A Minibinder on a Bacterial Polymerase/Histidinol Phosphatase N-Terminal Domain

The surface covered by the binder joins an exposed β-strand edge, a neighboring helix and a patch of aromatic and aliphatic side chains. Lysines and arginines sit around these greasy areas, so the site offers open backbone, hydrophobic surface and positive charge. It belongs to a bacterial protein annotated as a polymerase/histidinol phosphatase N-terminal domain-containing protein. All the structures and verdicts below were calculated by a model; none was measured in a laboratory.

Target sequence: MVYDFHTHTLLSDGEFSPIELIRRALVNNYRAIALTDHASLGELPRIIQETTEACALARSHWNIFAIPGIELTHVPAYAIAEAAKKAKELGAWIVVVHGERE

Starting minibinder, 87 residues: MILAALGTTIFIFVEYDEDDEEENERLRAFVEELKEELRKFFDEVVVAPMEDLEEYLKMISEAEGDSKLLERKVESFLRRVKERANQ

Here is the predicted structure of the unmutated complex.
């Protein structure tokens, strides 16, 4: 089974719309994919809303486990915990953090 | 690393690079600092290896809409994660 839990769409720096990225994953035999676009604190509501809607639509129509998330970007280390709490409250299932570079 | 919150518990899923001890030491220090910050917002902070993320997400998918089932699955998942951490 093929999985990818760290992907980007046109909502940030990726190449495809949310739903098109999921469709491409489906035709490439992915079982699960997470949409984890770059987001700063101010972008969380918009990006999470778009990704949750696309993932929910995909899960209802296709045999793929589409997961809404975000990747925290330009968020200082001291704000990561609060940002993660806010992202969860907004509907994200996962939050990507690049802790190895701190 | 990937953070995932469920109820009042948040998980930190971490992957270490066997070929880079220096980076792993920095990551462990960062994870300890992040744990303390997360306890300001969550009752429990659980560190797990990245390979456990798939099981976590399957648990969420299977329990969707059934809070009692989800609670039982979370307790079982936590037990398994803690047992593996002792290895």
């Amino acid at each position: 089974m093929v999985y990818d839990f760290h992907t980007h769409t046109l909502l940030s720096d990726g190449e495809f719309s949310p739903i098109e990225l999921i469709r491409r994953a489906l035709v490439n035999n992915y079982r699960a994919i997470a949409l984890t676009d770059h987001a700063s604190l101010g972008e969380l509501p918009r990006i999470i809303q778009e990704t949750t809607e696309a993932c929910a639509l995909a899960r209802s129509h296709w045999n793929i486990f589409a997961i809404p998330g975000i990747e925290l970007t330009h968020v200082p280390a001291y704000a990561i915990a609060e940002a993660a709490k806010k992202a969860k409250e907004l509907g994200a299932w996962i939050v990507v953090v690049h802790g190895e570079r701190e | 690393m990937i953070l995932a919150a469920l109820g009042t518990t948040i998980f930190i899923f971490v992957e270490y690079d066997e070929d880079d001890e220096e980076e792993n030491e920095r990551l462990r220090a960062f994870v300890e600092e992040l744990k303390e910050e997360l306890r300001k917002f969550f009752d429990e902070v659980v560190v797990a290896p990245m390979e456990d993320l798939e099981e976590y997400l399957k648990m969420i998918s299977e329990a969707e809409g059934d809070s009692k089932l989800l609670e039982r699955k979370v307790e079982s998942f936590l037990r398994r994660v803690k047992e593996r951490a002792n290895q």

In the starting design, strand 1 of the binder ran along the target's edge strand, with backbone hydrogen bonds from Met1 to the target's Val97 and from Leu3 to its Val95. Helix 1 placed Phe30, Leu34, Leu38 and Phe41 along the target helix that includes Ala77, Ile80, Ala81 and Lys85. Helix 2 set Leu53 and Leu57 against the target's Phe5, with Glu54 hydrogen-bonded to its Tyr3. This design was the first parent.

The first variant carried threonine in place of Ala5, on strand 1, and aspartate in place of Glu37, on helix 1. The predicted effect was negative, and the parent was kept. Thr5 still touched the target's Lys88, and Asp37 kept only a light contact, now with Ala77 and Ala81. Binder Glu23 also came near the target's Glu100, a repulsion that may have contributed.

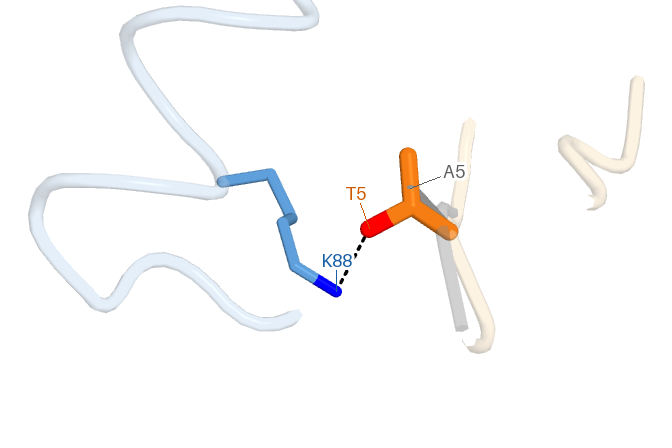
Threonine in place of Ala5 beside the target's Lys88, with the old side chain gray, the new one orange and the target blue. Only one of the repeated predictions is pictured each time, with dashes for its possible hydrogen bonds; the text goes by what most predictions agree on, which may be fewer bonds.

Next, on helix 2, alanine replaced Leu53 and glutamine replaced Leu57. Together they were predicted to be severely harmful, so the parent stayed. The two leucines had covered the target's Phe5, and Leu57 also its Ile67; with both gone, the model could no longer place the binder reliably. The likely reason is the loss of hydrophobic surface, though the pair cannot be separated.

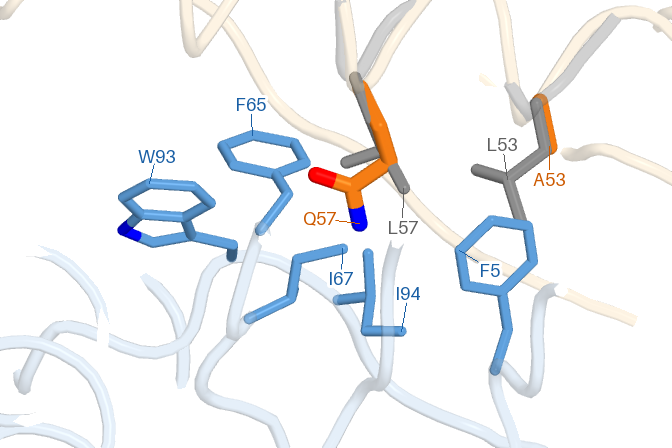
Glutamine in place of Leu57 and alanine in place of Leu53, laid onto the earlier pose near the target's Phe5, Phe65, Ile67, Trp93 and Ile94.

Another variant put histidine in place of Met1, at the start of strand 1, and methionine in place of Phe41, on helix 1. The predicted effect was strongly negative, and the parent was retained. His1 kept the backbone hydrogen bond to the target's Val97 but lost the side-chain contact, perhaps because histidine is more polar. Met41 still met Ala81, Glu82 and Lys85. The whole binder also shifted, which clouds any finer explanation.

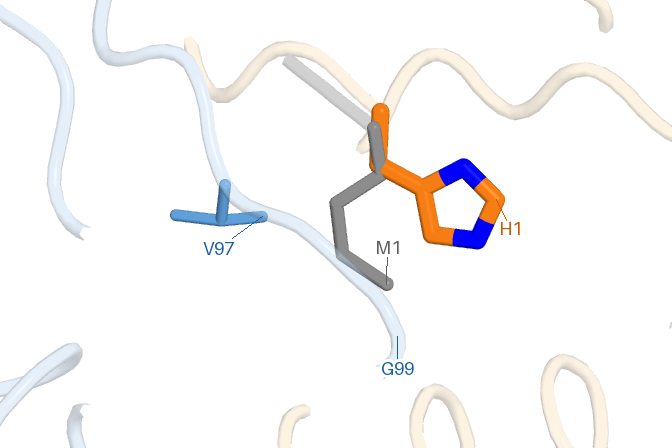
Histidine in place of Met1 near the target's Val97 and Gly99.

Glutamine was then placed at Glu23, on helix 1, and arginine at Ser61, on helix 2. The predicted effect was positive, and this variant became the parent. Gln23 made fuller contact with the target's Arg101, which Glu23 had only grazed. Arg61 stayed against Phe65 and added a hydrogen bond to Asn63, plausibly because it is longer than serine. Either mutation could have supplied the gain.

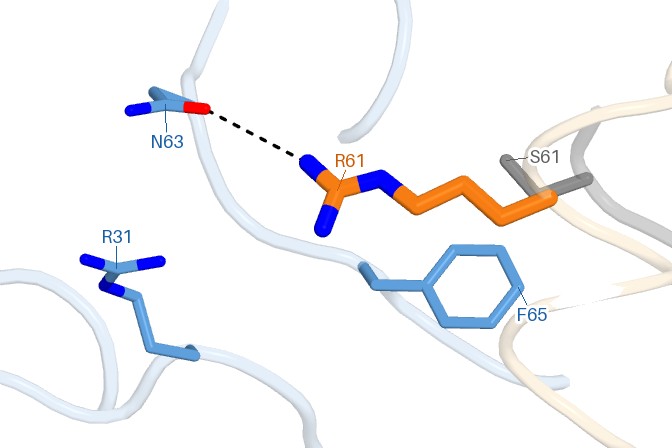
Arginine in place of Ser61 near the target's Arg31, Asn63 and Phe65.

The following variant had tryptophan in place of Phe42, in the loop after helix 1, and glutamate in place of Lys58, on helix 2. It was predicted to be helpful, and both mutations were carried forward. Trp42 kept Lys85 and exchanged Lys88 for Ala84, while the backbone of binder Ala5 gained a hydrogen bond to Lys88. Lys58 had rested on the target's Met1; Glu58 instead formed a salt bridge with Arg31. That pairing of opposite charges probably helped, but the tryptophan's share is unknown.

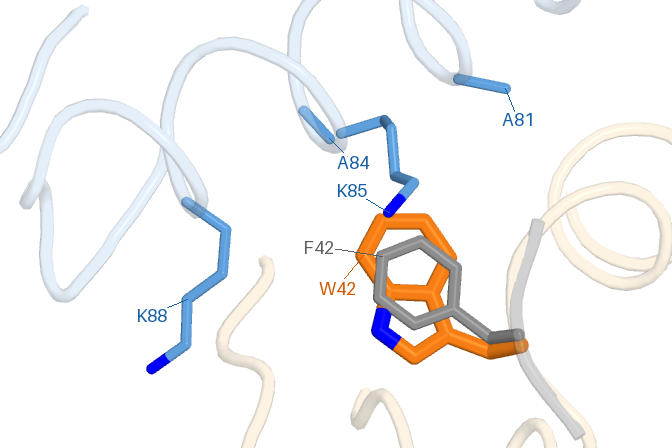
Tryptophan in place of Phe42 near the target's Ala81, Ala84, Lys85 and Lys88.

Arginine in place of Gln23, on helix 1, was combined with tyrosine in place of Glu64, in the loop after helix 2. The pair was predicted to be harmless, with no real change, and the parent was kept. Arg23 lost the slight contact with the target's Arg101, as two positive charges might. Tyr64 gained only a glancing touch on Trp93. Both sites appeared peripheral.

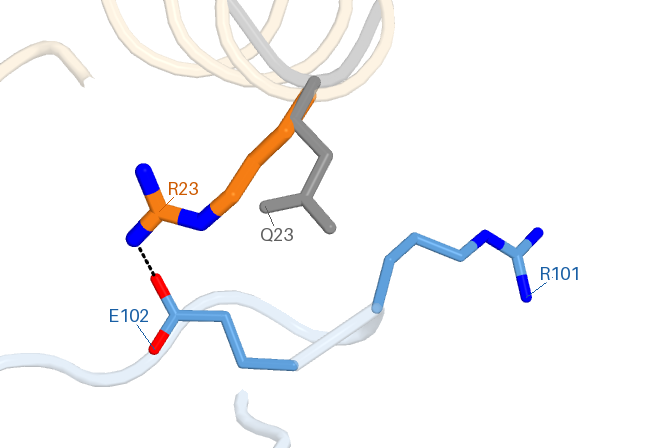
Arginine in place of Gln23 near the target's Arg101 and Glu102.

Tyrosine in place of Phe41, on helix 1, came together with isoleucine in place of Leu57, on helix 2. The predicted effect was positive, and the variant became the parent. Tyr41 held the same three neighbors as before: Ala81, Glu82 and Lys85. Ile57 kept Phe5 and Ile67 and added Phe65. The extra hydrophobic contact may explain the gain, though the mutations were not tested apart.

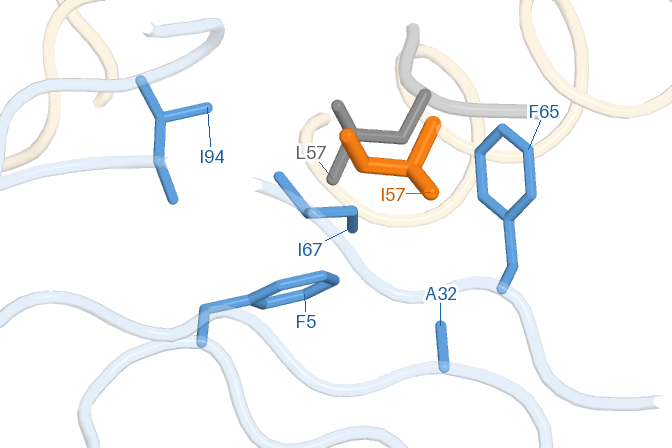
Isoleucine in place of Leu57 near the target's Phe5, Ala32, Phe65, Ile67 and Ile94.

With glutamine in place of Glu37, on helix 1, and serine in place of Arg61, on helix 2, the prediction barely moved; the pair was harmless, and the parent stayed. Helix 1 loosened from the target's Ala77, losing contacts from residues 30, 33, 34 and 37, although Phe30 gained Val97. Ser61 kept Phe65 and made a hydrogen bond to Arg31, whose positive charge had faced that of Arg61. Easing this repulsion may have balanced the losses.

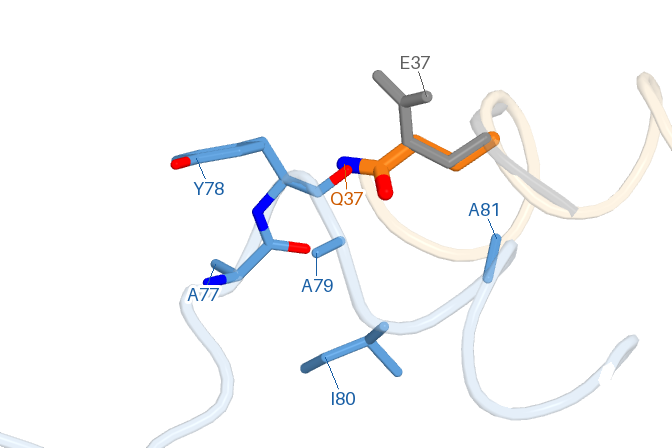
Glutamine in place of Glu37 near the target's Ala77, Tyr78, Ala79, Ile80 and Ala81.

Isoleucine in place of Leu3, on strand 1, and glutamine in place of Ile60, on helix 2, were predicted to be harmful together. The parent was unchanged. Ile3 kept its backbone hydrogen bond to the target's Val95, but its side chain touched Val95 instead of Val97. Gln60 kept Phe65 and lost Trp93. A polar side chain probably suits that aromatic pocket less well than isoleucine.

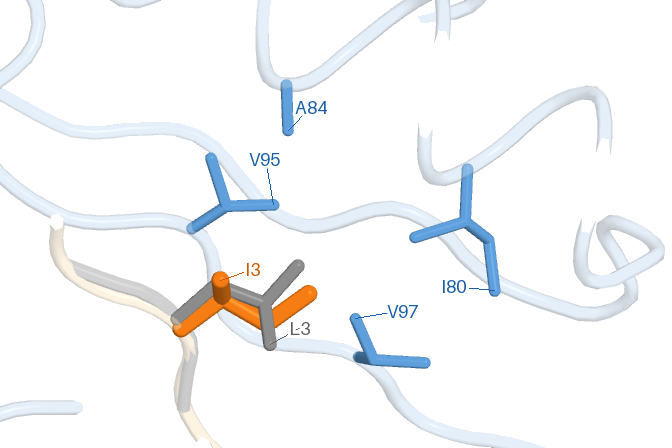
Isoleucine in place of Leu3 near the target's Ile80, Ala84, Val95 and Val97.

In another variant, valine replaced Ala4, on strand 1, and methionine replaced Arg61, on helix 2. The predicted effect was negative, so neither was kept. Val4 made firmer contact with the target's Ile94, and Met61 lay against both Arg31 and Phe65. Yet Glu58 of the binder lost its salt bridge with Arg31, and this loss of charge pairing may have outweighed the added contacts.

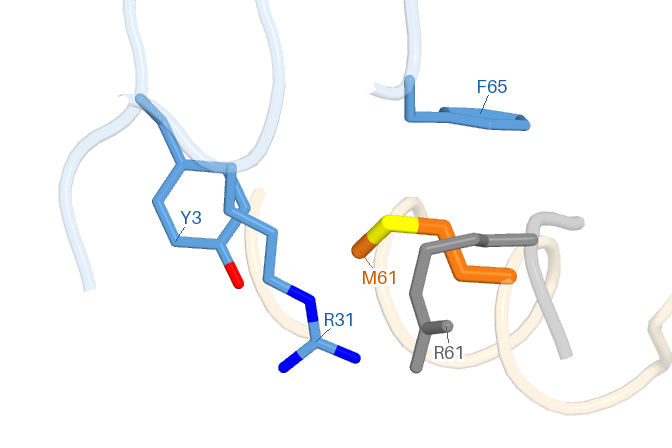
Methionine in place of Arg61 near the target's Tyr3, Arg31 and Phe65.

Two helix 1 positions changed next: tryptophan in place of Phe30 and isoleucine in place of Leu34. The predicted effect was neutral, and the parent remained. Trp30 kept Ala77, Ile80 and Glu100 and reached Pro76 as well, while Ile34 kept both Ala77 and Ile80. All the side chains involved were hydrophobic, which fits the small effect.

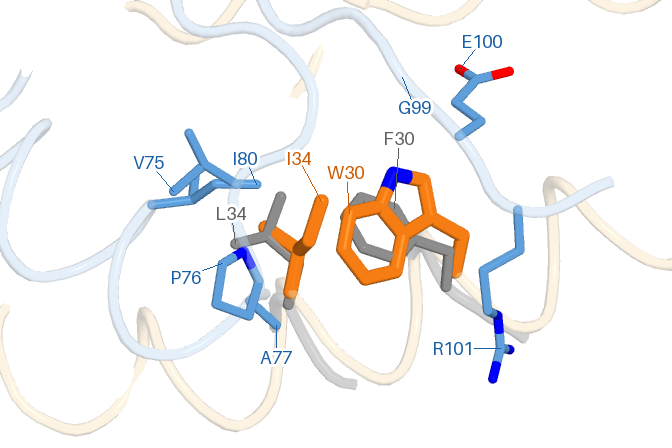
Tryptophan in place of Phe30 and isoleucine in place of Leu34 near the target's Val75, Pro76, Ala77, Ile80, Gly99, Glu100 and Arg101.

On helix 2, phenylalanine in place of Leu53 was paired with arginine in place of Glu54. This too was predicted to be harmless, and the parent was kept. Phe53 held Phe5 and added Ile94, as a larger side chain can. Arg54 kept Tyr3 but lost Phe5, and Ile2 of the binder lost Val96. The gain and the losses may have offset one another.

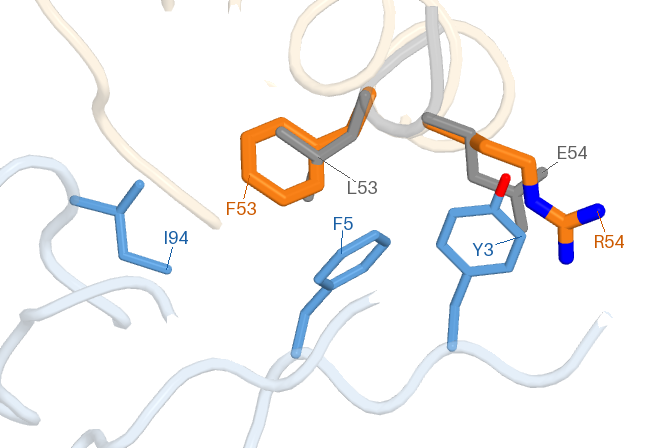
Arginine in place of Glu54 and phenylalanine in place of Leu53 near the target's Tyr3, Phe5 and Ile94.

Phenylalanine in place of Leu34, on helix 1, and lysine in place of Glu58, on helix 2, gave a negative predicted effect. The parent stayed. Phe34 exchanged Ala77 for Ala81, and neighboring Phe30 and Glu33 lost contacts on the same target helix. Lys58 still touched Tyr3 but lost its hydrogen bond and the salt bridge with Arg31. Placing positive charge near Arg31 was a likely cause, though not an isolated one.

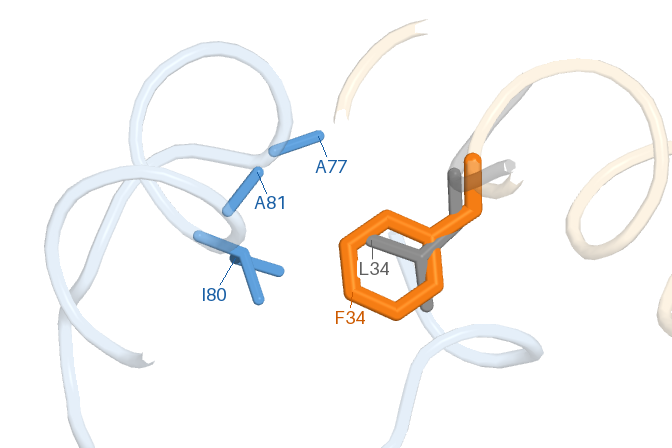
Phenylalanine in place of Leu34 near the target's Ala77, Ile80 and Ala81.

Leucine in place of Phe30 and tyrosine in place of Glu37, both on helix 1, were predicted to be harmless, leaving the parent in place. Leu30 kept Ala77 but lost Ile80 and Glu100, as a smaller side chain might. Tyr37 held the same Ala77 and Tyr78 as the glutamate, and Leu34 gained Ala81.

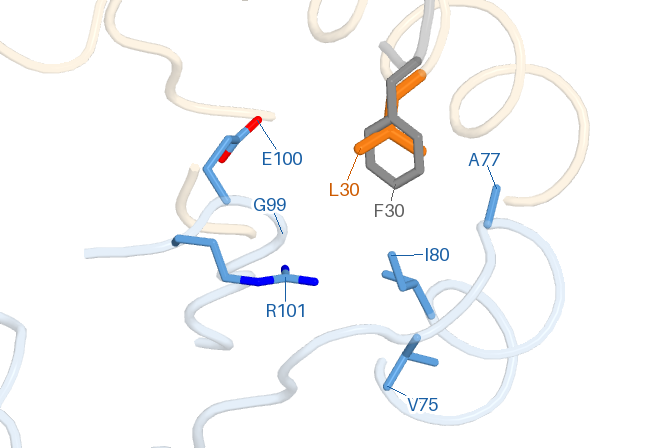
Leucine in place of Phe30 near the target's Val75, Ala77, Ile80, Gly99, Glu100 and Arg101.

Phenylalanine in place of Tyr16, in a loop, was joined by serine in place of Arg61, on helix 2. The predicted effect was again neutral, and the parent did not change. Residue 16 had no lasting contact with the target in either form. Ser61 kept Phe65 and hydrogen-bonded to Arg31, so polarity without positive charge seemed acceptable there.

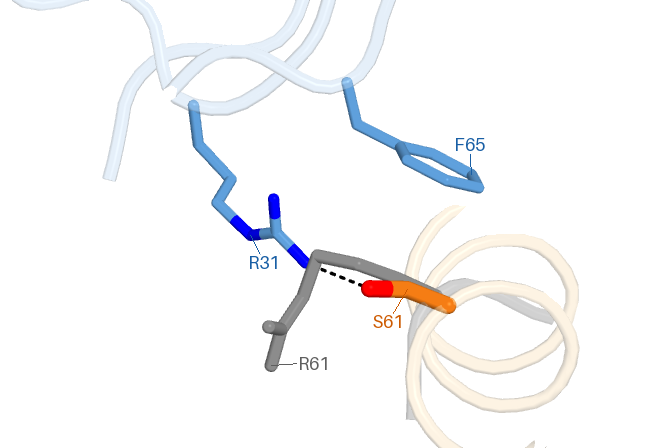
Serine in place of Arg61 near the target's Arg31 and Phe65.

Lysine in place of Tyr41, on helix 1, and alanine in place of Ile60, on helix 2, were predicted to be harmful, and the parent was kept. Lys41 retained Ala81, Glu82 and Lys85 and gained a backbone hydrogen bond to Lys85. Ala60 only grazed Phe65 and lost Trp93, while Glu64 of the binder gained a salt bridge with the target's Arg59. The smaller side chain at 60 probably left hydrophobic surface uncovered.

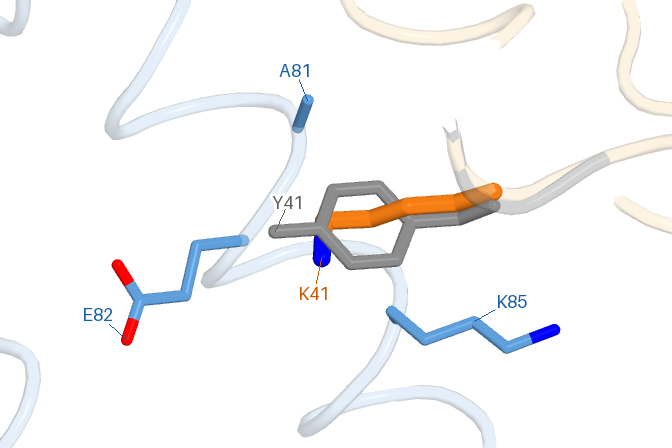
Lysine in place of Tyr41 near the target's Ala81, Glu82 and Lys85.

Two helix 2 mutations followed: leucine in place of Ile57 and arginine in place of Glu58. The predicted effect was negative, and neither was adopted. Leu57 lost Phe65, and Arg58 had no lasting contact, giving up both Tyr3 and Arg31. New hydrogen bonds from Glu54 to Tyr3 and from Arg61 to Asn63 did not make up the difference. Repulsion between Arg58 and Arg31 is a reasonable partial explanation.

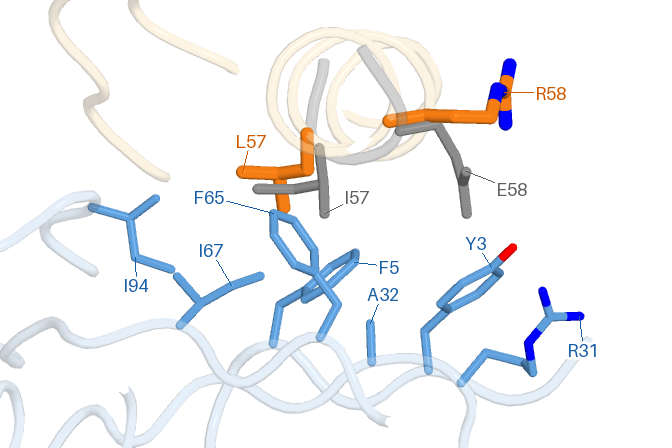
Leucine in place of Ile57 and arginine in place of Glu58 near the target's Tyr3, Phe5, Arg31, Ala32, Phe65, Ile67 and Ile94.

Methionine in place of Leu3, on strand 1, and glutamine in place of Glu37, on helix 1, were predicted to be harmless. The parent was retained. Met3 kept the backbone hydrogen bond to Val95 and exchanged Val97 for Ala84 and Val95, still a hydrophobic setting. Gln37 only skimmed Ala81, and helix 1 again loosened from Ala77 as Phe30 gained Val97.

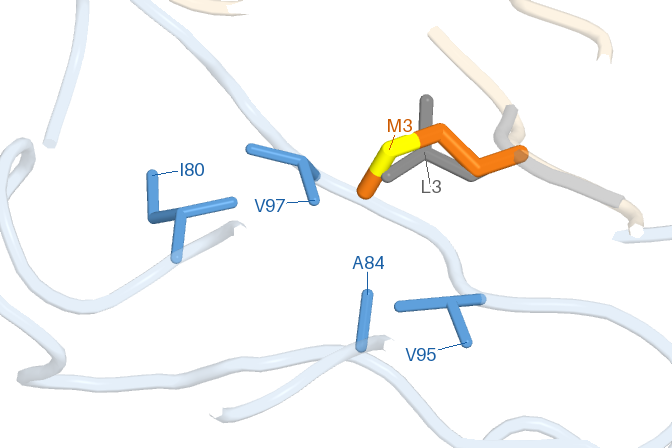
Methionine in place of Leu3 near the target's Ile80, Ala84, Val95 and Val97.

Phenylalanine in place of Tyr41, on helix 1, and lysine in place of Arg61, on helix 2, left the prediction essentially level, so the parent was kept. Phe41 met the same Ala81, Glu82 and Lys85, suggesting that the tyrosine hydroxyl mattered little. Lys61 touched Phe65 and Arg31 but, like the arginine, put positive charge beside Arg31.

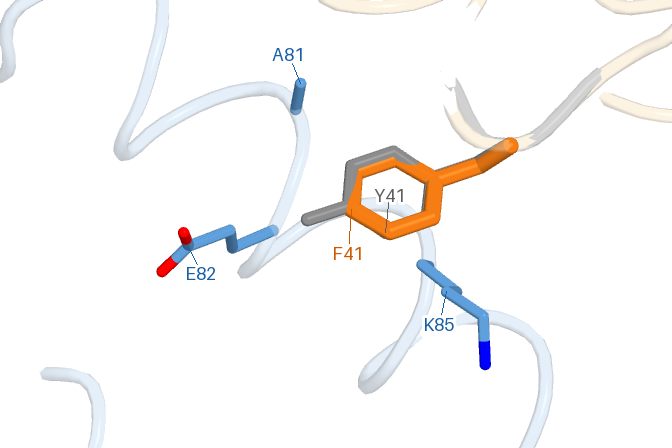
Phenylalanine in place of Tyr41 near the target's Ala81, Glu82 and Lys85.

The overall best design was therefore the parent formed when Tyr41 and Ile57 were added. It differed from the start by Gln23, Tyr41, Trp42, Ile57, Glu58 and Arg61, and its predicted binding was far better.

Best design: MILAALGTTIFIFVEYDEDDEEQNERLRAFVEELKEELRKYWDEVVVAPMEDLEEYIEMIREAEGDSKLLERKVESFLRRVKERANQ

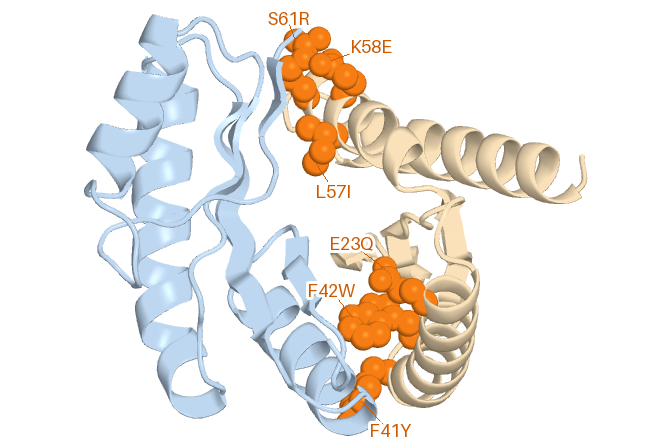
The whole final complex, with the target pale blue, the binder pale orange and the side chains that differ from the start shown as orange spheres.

Taken together, the predictions favored a binder that met each part of this surface with matching chemistry. On helix 2, positions 53, 57 and 60 needed hydrophobic side chains against the target's Phe5, Phe65, Ile67 and Trp93. Phenylalanine was tolerated at 53, but small or polar replacements at these positions appeared only in harmful pairs. Position 58 favored glutamate, facing Arg31; lysine and arginine there both accompanied losses. Position 61 was forgiving, accepting arginine, lysine or serine, while methionine came in a harmful pair.

Strand 1 was favored with its backbone pairing intact and hydrophobic side chains at 1 and 3, although leucine, methionine and isoleucine did not fare equally at 3. On helix 1, position 30 accepted several hydrophobic side chains, and 34 accepted leucine or isoleucine. Position 37 tolerated glutamate, glutamine or tyrosine, and 41 suited either phenylalanine or tyrosine. Tryptophan at 42 came with a gain but was never isolated. The changes to avoid were polar or shortened side chains in the helix 2 core and positive charge at 58. Because the mutations were made in pairs, these remain computed preferences, not proven rules.